Side-chain requirements of an antibody Fv against a stress-response barrel protein

A surface that mixes charged side chains with exposed nonpolar patches poses two problems: a binder must cover the patches, and it must compensate any polar groups it removes from water. The helices and loops of this site, on a bacterial stress-response A/B barrel domain-containing protein, presented such a mixture. All structures and effects on binding were computed predictions rather than measurements.

Target sequence: MVHHIVMWKFKPEIEEERKADLKKDMEANLSSLIGKVPGLLSVSFVSEPFASSTHDMALVTTFEKAEDIKAYSAHPEHVKVADIYVRPFVTERACLDYRD

Starting antibody Fv: VH: EVQLVESGGGLVQPGGSLRLSCAASGFDIDYFRMNWVRQAPGKGLEWVGEIMGYGKYITTHYAESVKGRFTISRDDSKNSLYLQMNSLKTEDTAVYYCARLNRPFYDSDDEEQKKEPWGQGTTVTVSS VL: DIVMTQTPLSLSVTPGQPASISCKSSQSVTTHLGVTYLNWVLQKPGQSPQRLIYEASKRDSGVPDRFSGSGSGTDFTLKISRVEAEDVGVYYCMQSLDGRTFGQGTKLEIK

Folding the sequences together gives this model.
Amino acid sequence: MVHHIVMWKFKPEIEEERKADLKKDMEANLSSLIGKVPGLLSVSFVSEPFASSTHDMALVTTFEKAEDIKAYSAHPEHVKVADIYVRPFVTERACLDYRD
Amino acid sequence: EVQLVESGGGLVQPGGSLRLSCAASGFDIDYFRMNWVRQAPGKGLEWVGEIMGYGKYITTHYAESVKGRFTISRDDSKNSLYLQMNSLKTEDTAVYYCARLNRPFYDSDDEEQKKEPWGQGTTVTVSS
Amino acid sequence: DIVMTQTPLSLSVTPGQPASISCKSSQSVTTHLGVTYLNWVLQKPGQSPQRLIYEASKRDSGVPDRFSGSGSGTDFTLKISRVEAEDVGVYYCMQSLDGRTFGQGTKLEIK
């Protein structure tokens, strides 16, 4: 099983009162990619990190094969979700891909 | 270094066909949305269409003015973008540019991936 | 297609003076999350186009702060606080919400 983990911070211009709703929209729309993107086995969104965290949110996904990560990244449904719900609001992307 | 080089322009009669190429270097085109944009002599910029995606999930979108006549395709092994133009009209006369859009799912501080470079263009003339 | 309309189509400006270009879209290019897919592109004489502003008001890297963009929904403005000789060219607004469509262009010249 292949894991694709992405963490972000909110961009500094994002107002605090918006953050909860933005994360809710991110979680709902990223989770909806299950069944739309072949090879995507699971989606988990971390919206409430502990105070010890360096980042504000994370996306934890699993795939059957490593090459499925590239296919997922370029998939039109994922690109649409990323463009509308994620990319405009986040910065300092960190990514870890591994096999267990 | 990121480069985009268009080729295949020329003179063609109305109703004819022409295939333009755009050779990309310094990045993988299958990670980005890629565009064709044209500029008729003495006129402004006009978007022609785009291609994005990977494998069997490649999608294309076209401006209404070219829909059904033009086809955008990609050969990822040659890192090249193509524009097949059929049923050409005199109003298709223009300089044709290929352009790279930023990676839509990248939200990093990578300044290079935010850039949207353009090629130098190739000239298509549709005239009897 | 979303239609973009620019005014004026031509400007002649004394160096050091401000310039302002208006752009209107036929439908909103601002999403329900408040993100605006409106760009400003400059084509200098003899050069390929290059983007100056994205998301209505964000400057690309290396763009001087005398350039500022504003607006949301359907109405947008590009301002140059003090025009310099190097600013000569054609300015296009461009929506990137659904495909891409350009305004007609505004030619900026120095008096």
């Amino acid at each position: 099983m292949v894991h694709h983990i992405v963490m972000w911070k909110f961009k500094p211009e994002i107002e605090e009162e918006r953050k909860a709703d933005l994360k809710k929209d991110m979680e709902a729309n990223l989770s909806s990619l299950i069944g739309k993107v072949p090879g995507l086995l699971s989606v988990s969104f971390v919206s409430e990190p502990f105070a010890s965290s360096t980042h504000d949110m994370a996306l934890v996904t699993t795939f059957e094969k490593a090459e499925d990560i590239k296919a997922y990244s370029a998939h039109p449904e994922h690109v649409k979700v990323a463009d509308i719900y994620v990319r405009p609001f986040v910065t300092e992307r960190a990514c870890l891909d591994y096999r267990d | 270094e990121v480069q985009l080089v268009e080729s295949g322009g020329g003179l063609v009669q109305p109703g004819g066909s022409l295939r333009l190429s755009c050779a990309a270097s310094g990045f993988d085109i299958d990670y980005f949305r890629m565009n064709w944009v044209r500029q008729a002599p003495g006129k402004g910029l006009e978007w022609v269409g785009e291609i994005m995606g990977y494998g069997k999930y490649i999608t294309t979108h076209y401006a209404e003015s070219v829909k059904g006549r033009f086809t955008i395709s990609r050969d990822d092994s040659k890192n090249s973008l193509y524009l097949q133009m059929n049923s050409l009209k005199t109003e298709d006369t223009a300089v044709y540019y290929c352009a790279r859009l930023n990676r839509p799912f990248y939200d990093s501080d990578d300044e290079e991936q935010k850039k949207e470079p353009w090629g130098q263009g190739t000239t298509v003339t549709v005239s009897s | 297609d979303i239609v973009m309309t620019q005014t004026p189509l031509s400007l002649s400006v004394t160096p050091g003076q401000p310039a302002s270009i208006s752009c209107k879209s036929s439908q909103s290019v601002t999403t329900h999350l408040g993100v605006t897919y409106l760009n400003w592109v400059l084509q200098k004489p003899g050069q390929s186009p290059q983007r100056l502003i994205y998301e209505a008001s964000k400057r690309d890297s290396g763009v001087p702060d005398r350039f500022s963009g504003s607006g949301s929904g359907t109405d947008f403005t590009l301002k140059i606080s003090r025009v310099e000789a190097e600013d000569v060219g054609v300015y296009y607004c461009m929506q990137s919400l659904d495909g891409r469509t350009f305004g007609q262009g505004t030619k900026l010249e120095i008096k």

The prefixes H: and L: mark the binder's heavy and light chains, and unprefixed residues belong to the target. Numbering is sequential along each chain.

The first step made H:N102Y/H:F105Y in CDR-H3, where H:Asn102 grazed Arg87 and H:Phe105 lay against Ser73 and His78. The pair was predicted to reduce affinity and was dropped. The variant could not be placed reliably on the target, leaving the cause unresolved.

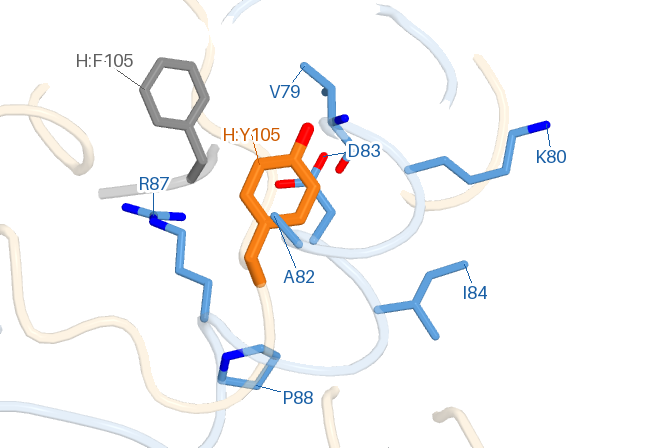
H:F105Y, overlaid on the earlier pose near Val79, Asp83 and Arg87, with the old side chain gray, the new one orange and target residues blue. Here and below, any dashes link polar atoms that lie close in one sampled model; the text counts only contacts that most of the models share.

In CDR-H2, H:Y54V/H:Y57F replaced tyrosines that rested on Lys70 and Ala71, and on Pro38 and His75, respectively. Modelled affinity held steady, and the starting design stayed. H:Val54 met Ala71 and Ala74 and H:Phe57 kept both partners, although L:His32 lost Tyr85. Nonpolar contact apparently sufficed in this combination.

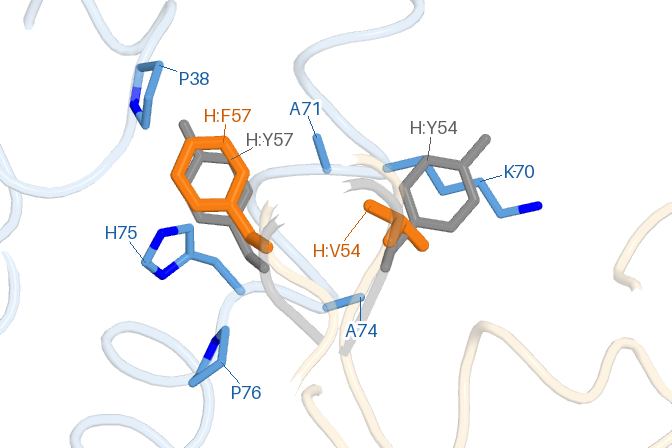
H:Y54V/H:Y57F with Pro38, Lys70, Ala71, Ala74 and His75.

H:R33K/H:D109Q altered a CDR-H1 arginine salt-bridged to Asp83 and a CDR-H3 aspartate hydrogen-bonded to Thr91. The pair seemed inconsequential for predicted binding and was not kept. H:Lys33 found no stable partner, H:Gln109 lay against Glu92, and L:His32 again left Tyr85. Neither original polar contact appeared essential.

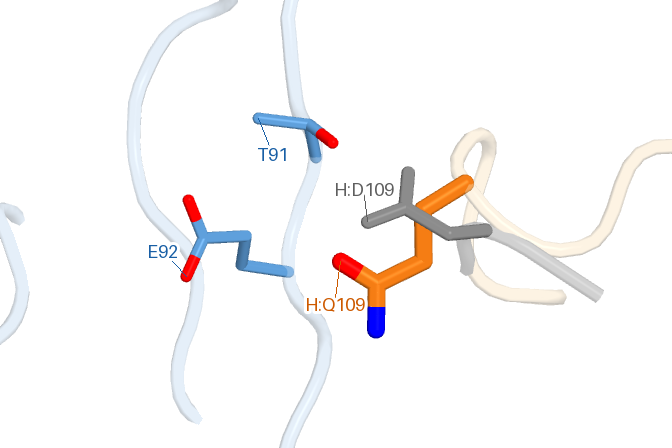
H:D109Q with Thr91 and Glu92.

H:Y31N replaced a CDR-H1 ring that leaned on Lys70. It was a computed improvement on the start and was carried forward. H:Asn31 hydrogen-bonded to Lys70, and H:Met52 gained contact with Pro76. A compact amide that accepts a hydrogen bond may have suited the charged lysine better than a ring did.

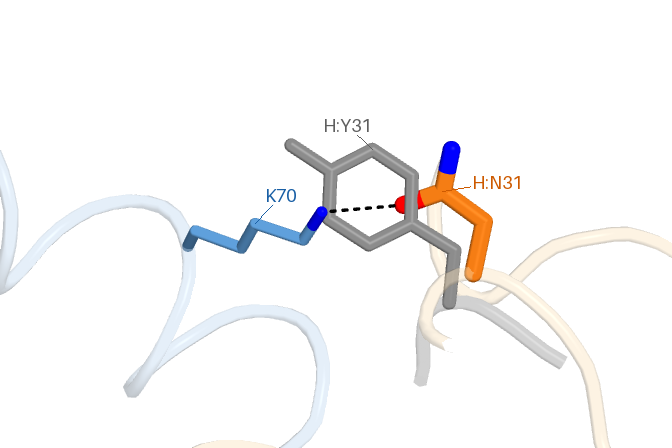
H:Y31N beside Lys70.

H:D30V/L:V35F changed a CDR-H1 aspartate paired with Lys70 and a CDR-L1 valine seated on Pro88 and Phe89. The resulting binder was expected to bind less tightly and was set aside. No dependable pose emerged, so the lost charge and added bulk could not be weighed separately.

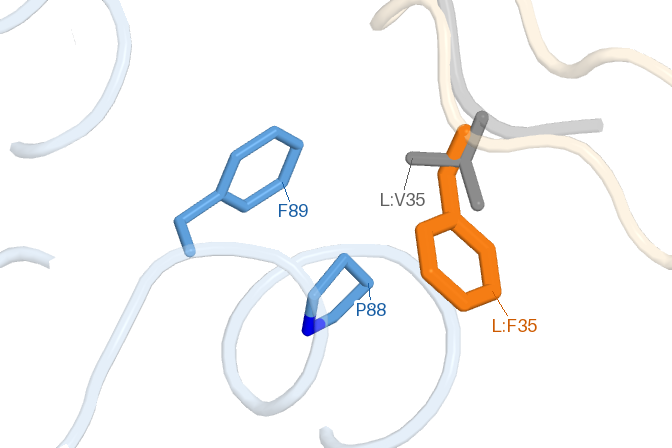
L:V35F with Pro88 and Phe89.

L:V35W then changed only that valine over Pro88 and Phe89. The binder was predicted to bind worse, and valine remained. The tryptophan touched Pro88 but lost Phe89. Together with the preceding step, this suggested that the target loop accommodated a small branched side chain better than an aromatic one.

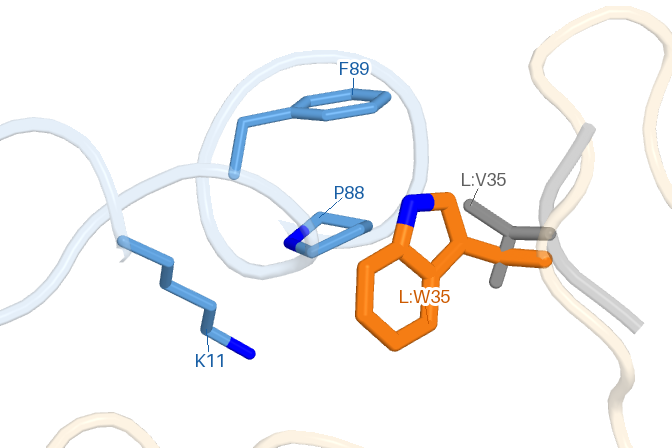
L:V35W with Lys11, Pro88 and Phe89.

H:Y54F removed the hydroxyl from the ring covering Lys70 and Ala71. It was computed to reduce affinity and was discarded. Both contacts persisted, and H:Tyr57 also reached Ala71. The contacts did not explain the loss, and valine, which also lacks the hydroxyl, had been tolerated alongside H:Y57F.

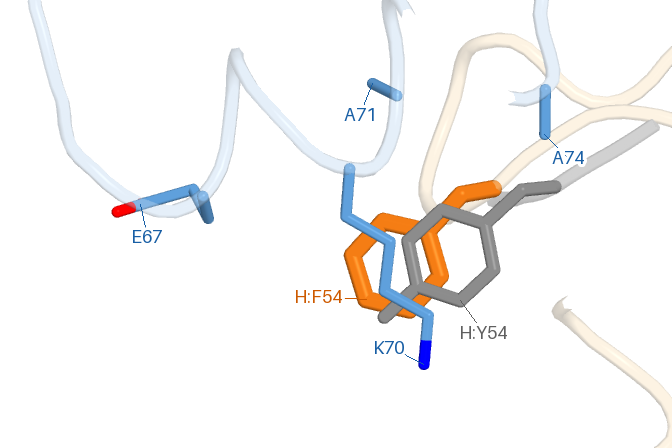
H:Y54F with Glu67, Lys70, Ala71 and Ala74.

H:G53W put an indole on a CDR-H2 glycine that only brushed Ala74. Predicted affinity fell, so glycine stayed. Tryptophan made scarcely any contact itself, while H:Tyr54 shifted from Lys70 to Ala74, His75 and Pro76. The loop may have needed glycine's small size or backbone freedom to position that neighbor.

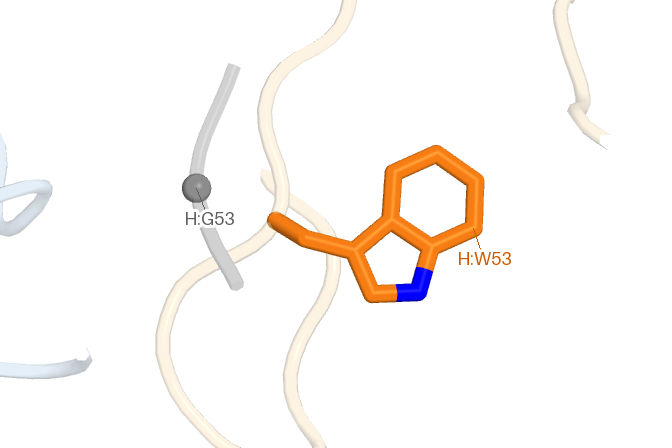
H:G53W, with the earlier binder overlaid on the new pose.

H:D30G/H:F105V removed the carboxylate facing Lys70 and shortened H:Phe105, which now covered Ser73, Ala74 and Val79 and made a backbone hydrogen bond to Arg87. The pair appeared immaterial to modelled binding and was not adopted. Neither new residue held a lasting contact, while H:Tyr57 gained Ala71. Other contacts presumably sustained the interface.

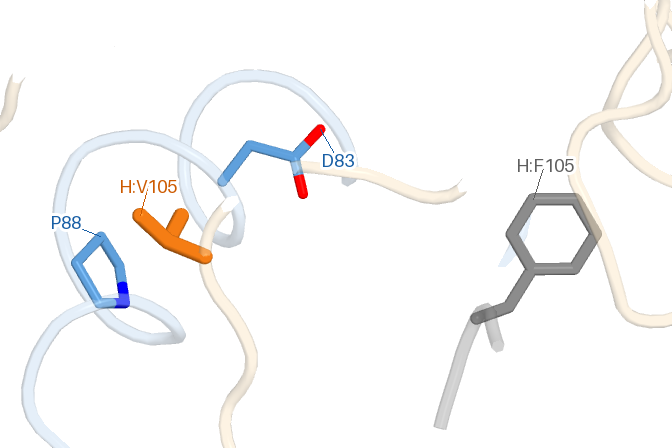
H:F105V near Asp83 and Pro88, with the earlier binder overlaid on the new pose.

H:T59M/H:F105Y lengthened a CDR-H2 residue touching Pro76 and added a hydroxyl to the ring over Ser73, Ala74 and Val79. The prediction showed no change from the best design so far, which was retained. Both residues kept their packing, position 105 lost its bond to Arg87, and H:Arg103 settled against that arginine. This tolerance of tyrosine cast suspicion on H:N102Y in the first step, without isolating it.

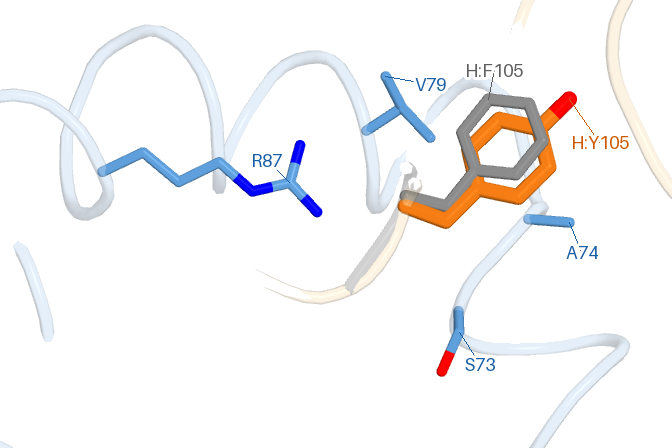
H:F105Y with Ser73, Ala74, Val79 and Arg87.

H:P104Y replaced a CDR-H3 proline that had a backbone hydrogen bond to Arg87. The variant was expected to bind about as tightly and was not kept. Tyrosine lost the bond and merely skimmed Val79, suggesting that neither the bond nor proline's rigidity was critical.

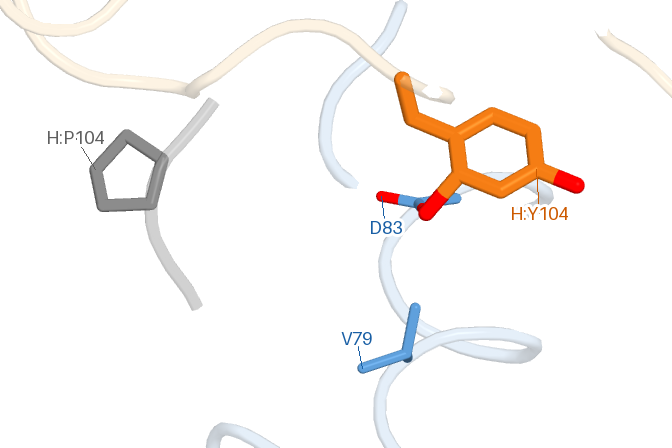
H:P104Y near Val79 and Asp83, with the earlier binder overlaid on the new pose.

In CDR-L2, L:K58W replaced a lysine that bridged to Glu13 but sat near the similarly charged Lys11. The binder was modelled to bind about equally well, and lysine stayed. Tryptophan hardly reached Glu13, and H:Asp109 lost its bond to Thr91. Removing an attraction and a repulsion together may have had little net effect.

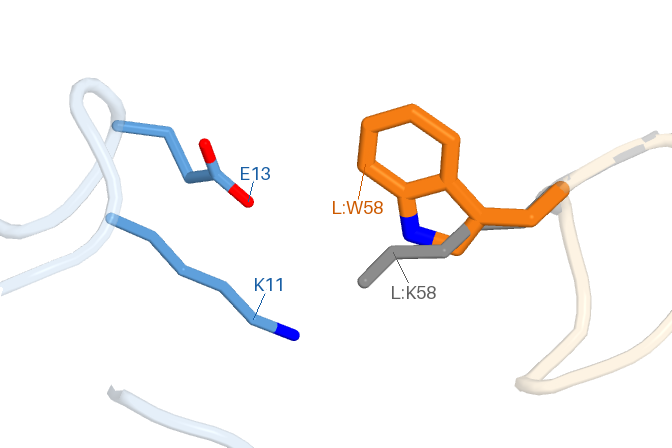
L:K58W with Lys11 and Glu13.

H:D107P/L:L33G altered CDR-H3 and CDR-L1. H:Asp107 had hydrogen-bonded to Trp8, touched Arg87 and made a backbone bond to Arg93, while L:Leu33 had nestled against Ile84, Tyr85 and Phe89 with a backbone bond to Arg18. The pair was predicted to reduce affinity sharply and was rejected. No trustworthy pose was obtained. Glycine probably gave up hydrophobic packing, and proline lacks both the charge and the backbone NH, but their shares of the loss were unknown.

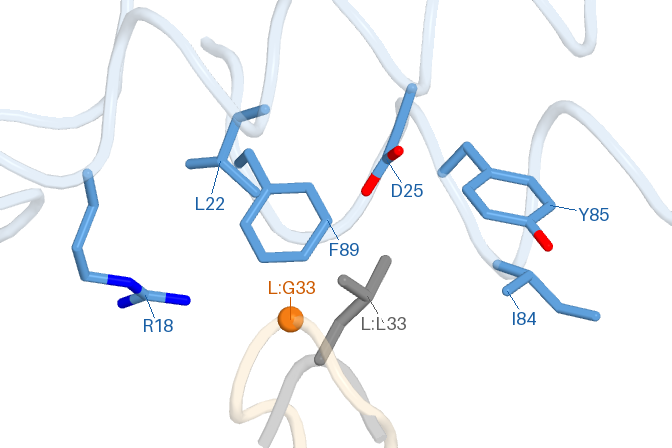
L:L33G with Arg18, Ile84, Tyr85 and Phe89.

L:Y37F changed a CDR-L1 tyrosine hydrogen-bonded to the backbone of Asp83. Computed affinity rose, and the substitution was carried forward. Phenylalanine only grazed Asp83, so no new contact explained the gain. Possibly the hydroxyl's bond had not repaid the cost of removing it from water.

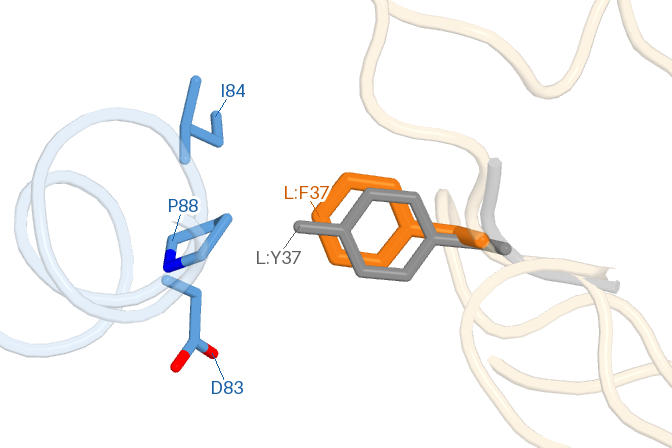
L:Y37F with Asp83, Ile84 and Pro88.

H:N102G/H:Y106N changed two CDR-H3 residues, an asparagine now without a stable partner and a tyrosine now resting on Lys70. The pair seemed highly favorable to predicted binding and joined the best design so far. H:Gly102 made no steady contact, H:Asn106 formed a backbone hydrogen bond to Arg93, and H:Asp107 gained a salt bridge to Arg87. The smaller residues may have let the loop settle against these arginines, although neither could be credited alone.

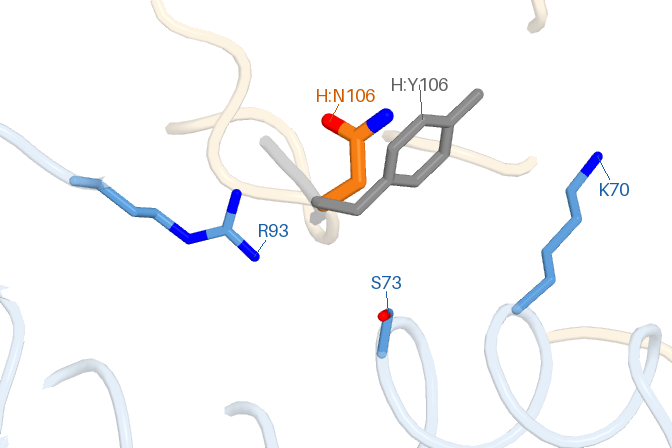
H:Y106N with Lys70, Ser73 and Arg93.

H:D30Y/H:N106Y replaced the aspartate paired with Lys70 and the asparagine bonded to Arg93. This was a modelled regression and was dropped. Both tyrosines packed against Lys70, and H:Tyr106 also bonded to its backbone and touched Ser73, while H:Tyr57 reached Ala71. Since losing the Lys70 salt bridge had been tolerated once, drawing position 106 away from Arg93 was a plausible but unproven cause.

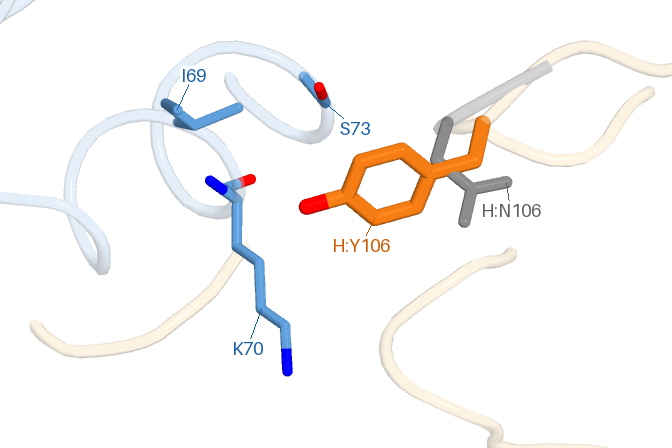
H:N106Y with Ile69, Lys70 and Ser73.

H:D109T neutralized an aspartate by then in marginal contact with Arg93. The variant was expected to bind about as tightly as the best design so far and was not adopted. Threonine had no persistent partner, consistent with a peripheral position.

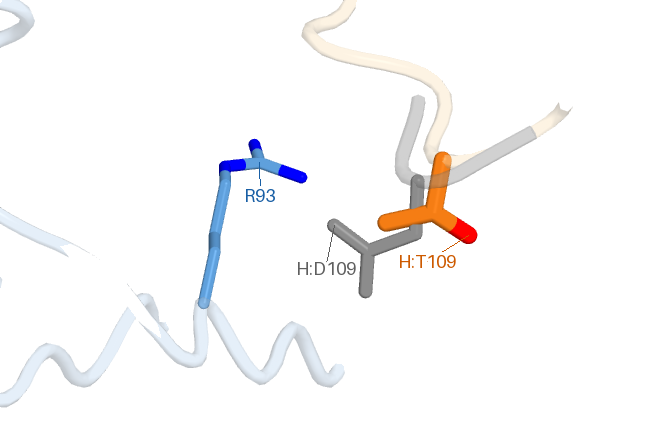
H:D109T beside Arg93.

H:R33Q removed the positive charge paired with Asp83. The binder was predicted to bind about equally well, and arginine remained. Glutamine made no lasting contact, but H:Gly53 bonded backbone to backbone with Ala74, L:Phe37 reached Ile84, and the backbone bond to Arg87 passed from H:Phe105 to H:Pro104. As with lysine here, the salt bridge appeared dispensable.

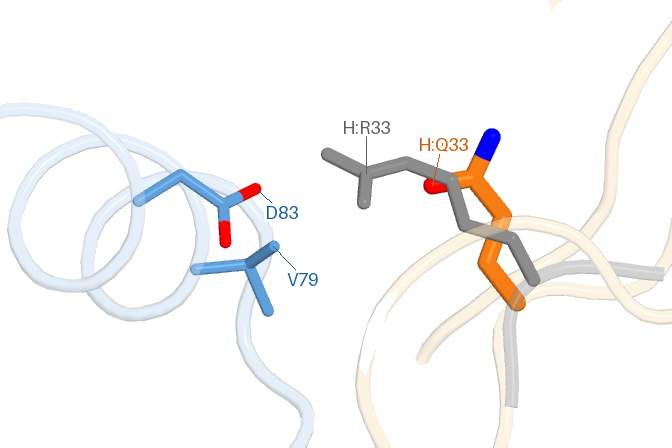
H:R33Q with Val79 and Asp83.

The best design overall carried H:Y31N/H:N102G/H:Y106N/L:Y37F. It was predicted to bind far better than the start, with a confidently modelled interface.

Final sequence: VH: EVQLVESGGGLVQPGGSLRLSCAASGFDIDNFRMNWVRQAPGKGLEWVGEIMGYGKYITTHYAESVKGRFTISRDDSKNSLYLQMNSLKTEDTAVYYCARLGRPFNDSDDEEQKKEPWGQGTTVTVSS VL: DIVMTQTPLSLSVTPGQPASISCKSSQSVTTHLGVTFLNWVLQKPGQSPQRLIYEASKRDSGVPDRFSGSGSGTDFTLKISRVEAEDVGVYYCMQSLDGRTFGQGTKLEIK

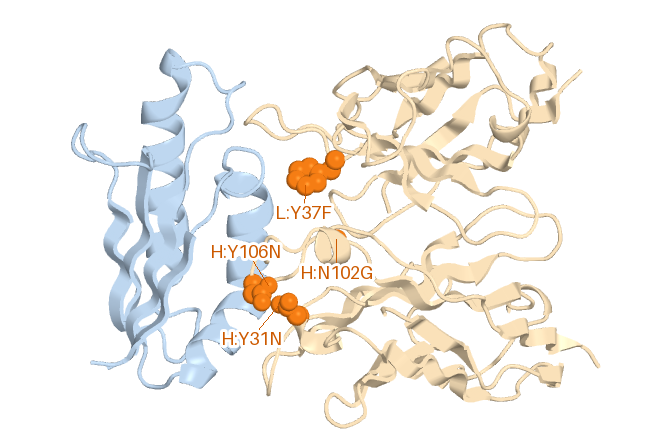
The final complex, with the target pale blue, the binder pale orange and side chains that differ from the start as orange spheres.

The predictions favored a CDR-H3 fitted against Arg87 and Arg93, with H:Gly102 and H:Asn106 as a pair and an acidic H:Asp107. In CDR-L1 they favored aliphatic L:Leu33 and L:Val35 on the patch formed by Ile84, Tyr85, Pro88 and Phe89, and L:Phe37 over tyrosine. H:Met52, H:Tyr54 and H:Tyr57 covered the largely helical surface from Lys70 to Val79, and the small polar H:Asn31 was preferred nearby, although its bond to Lys70 did not persist in the final model. The salt bridges of H:Asp30, H:Arg33 and L:Lys58 appeared replaceable, as did H:Pro104, H:Phe105 and H:Asp109. The predictions disfavored bulky aromatics in place of H:Gly53 or L:Val35, phenylalanine in place of H:Tyr54, tyrosines together at heavy positions 30 and 106, and above all the joint loss of H:Asp107 and L:Leu33.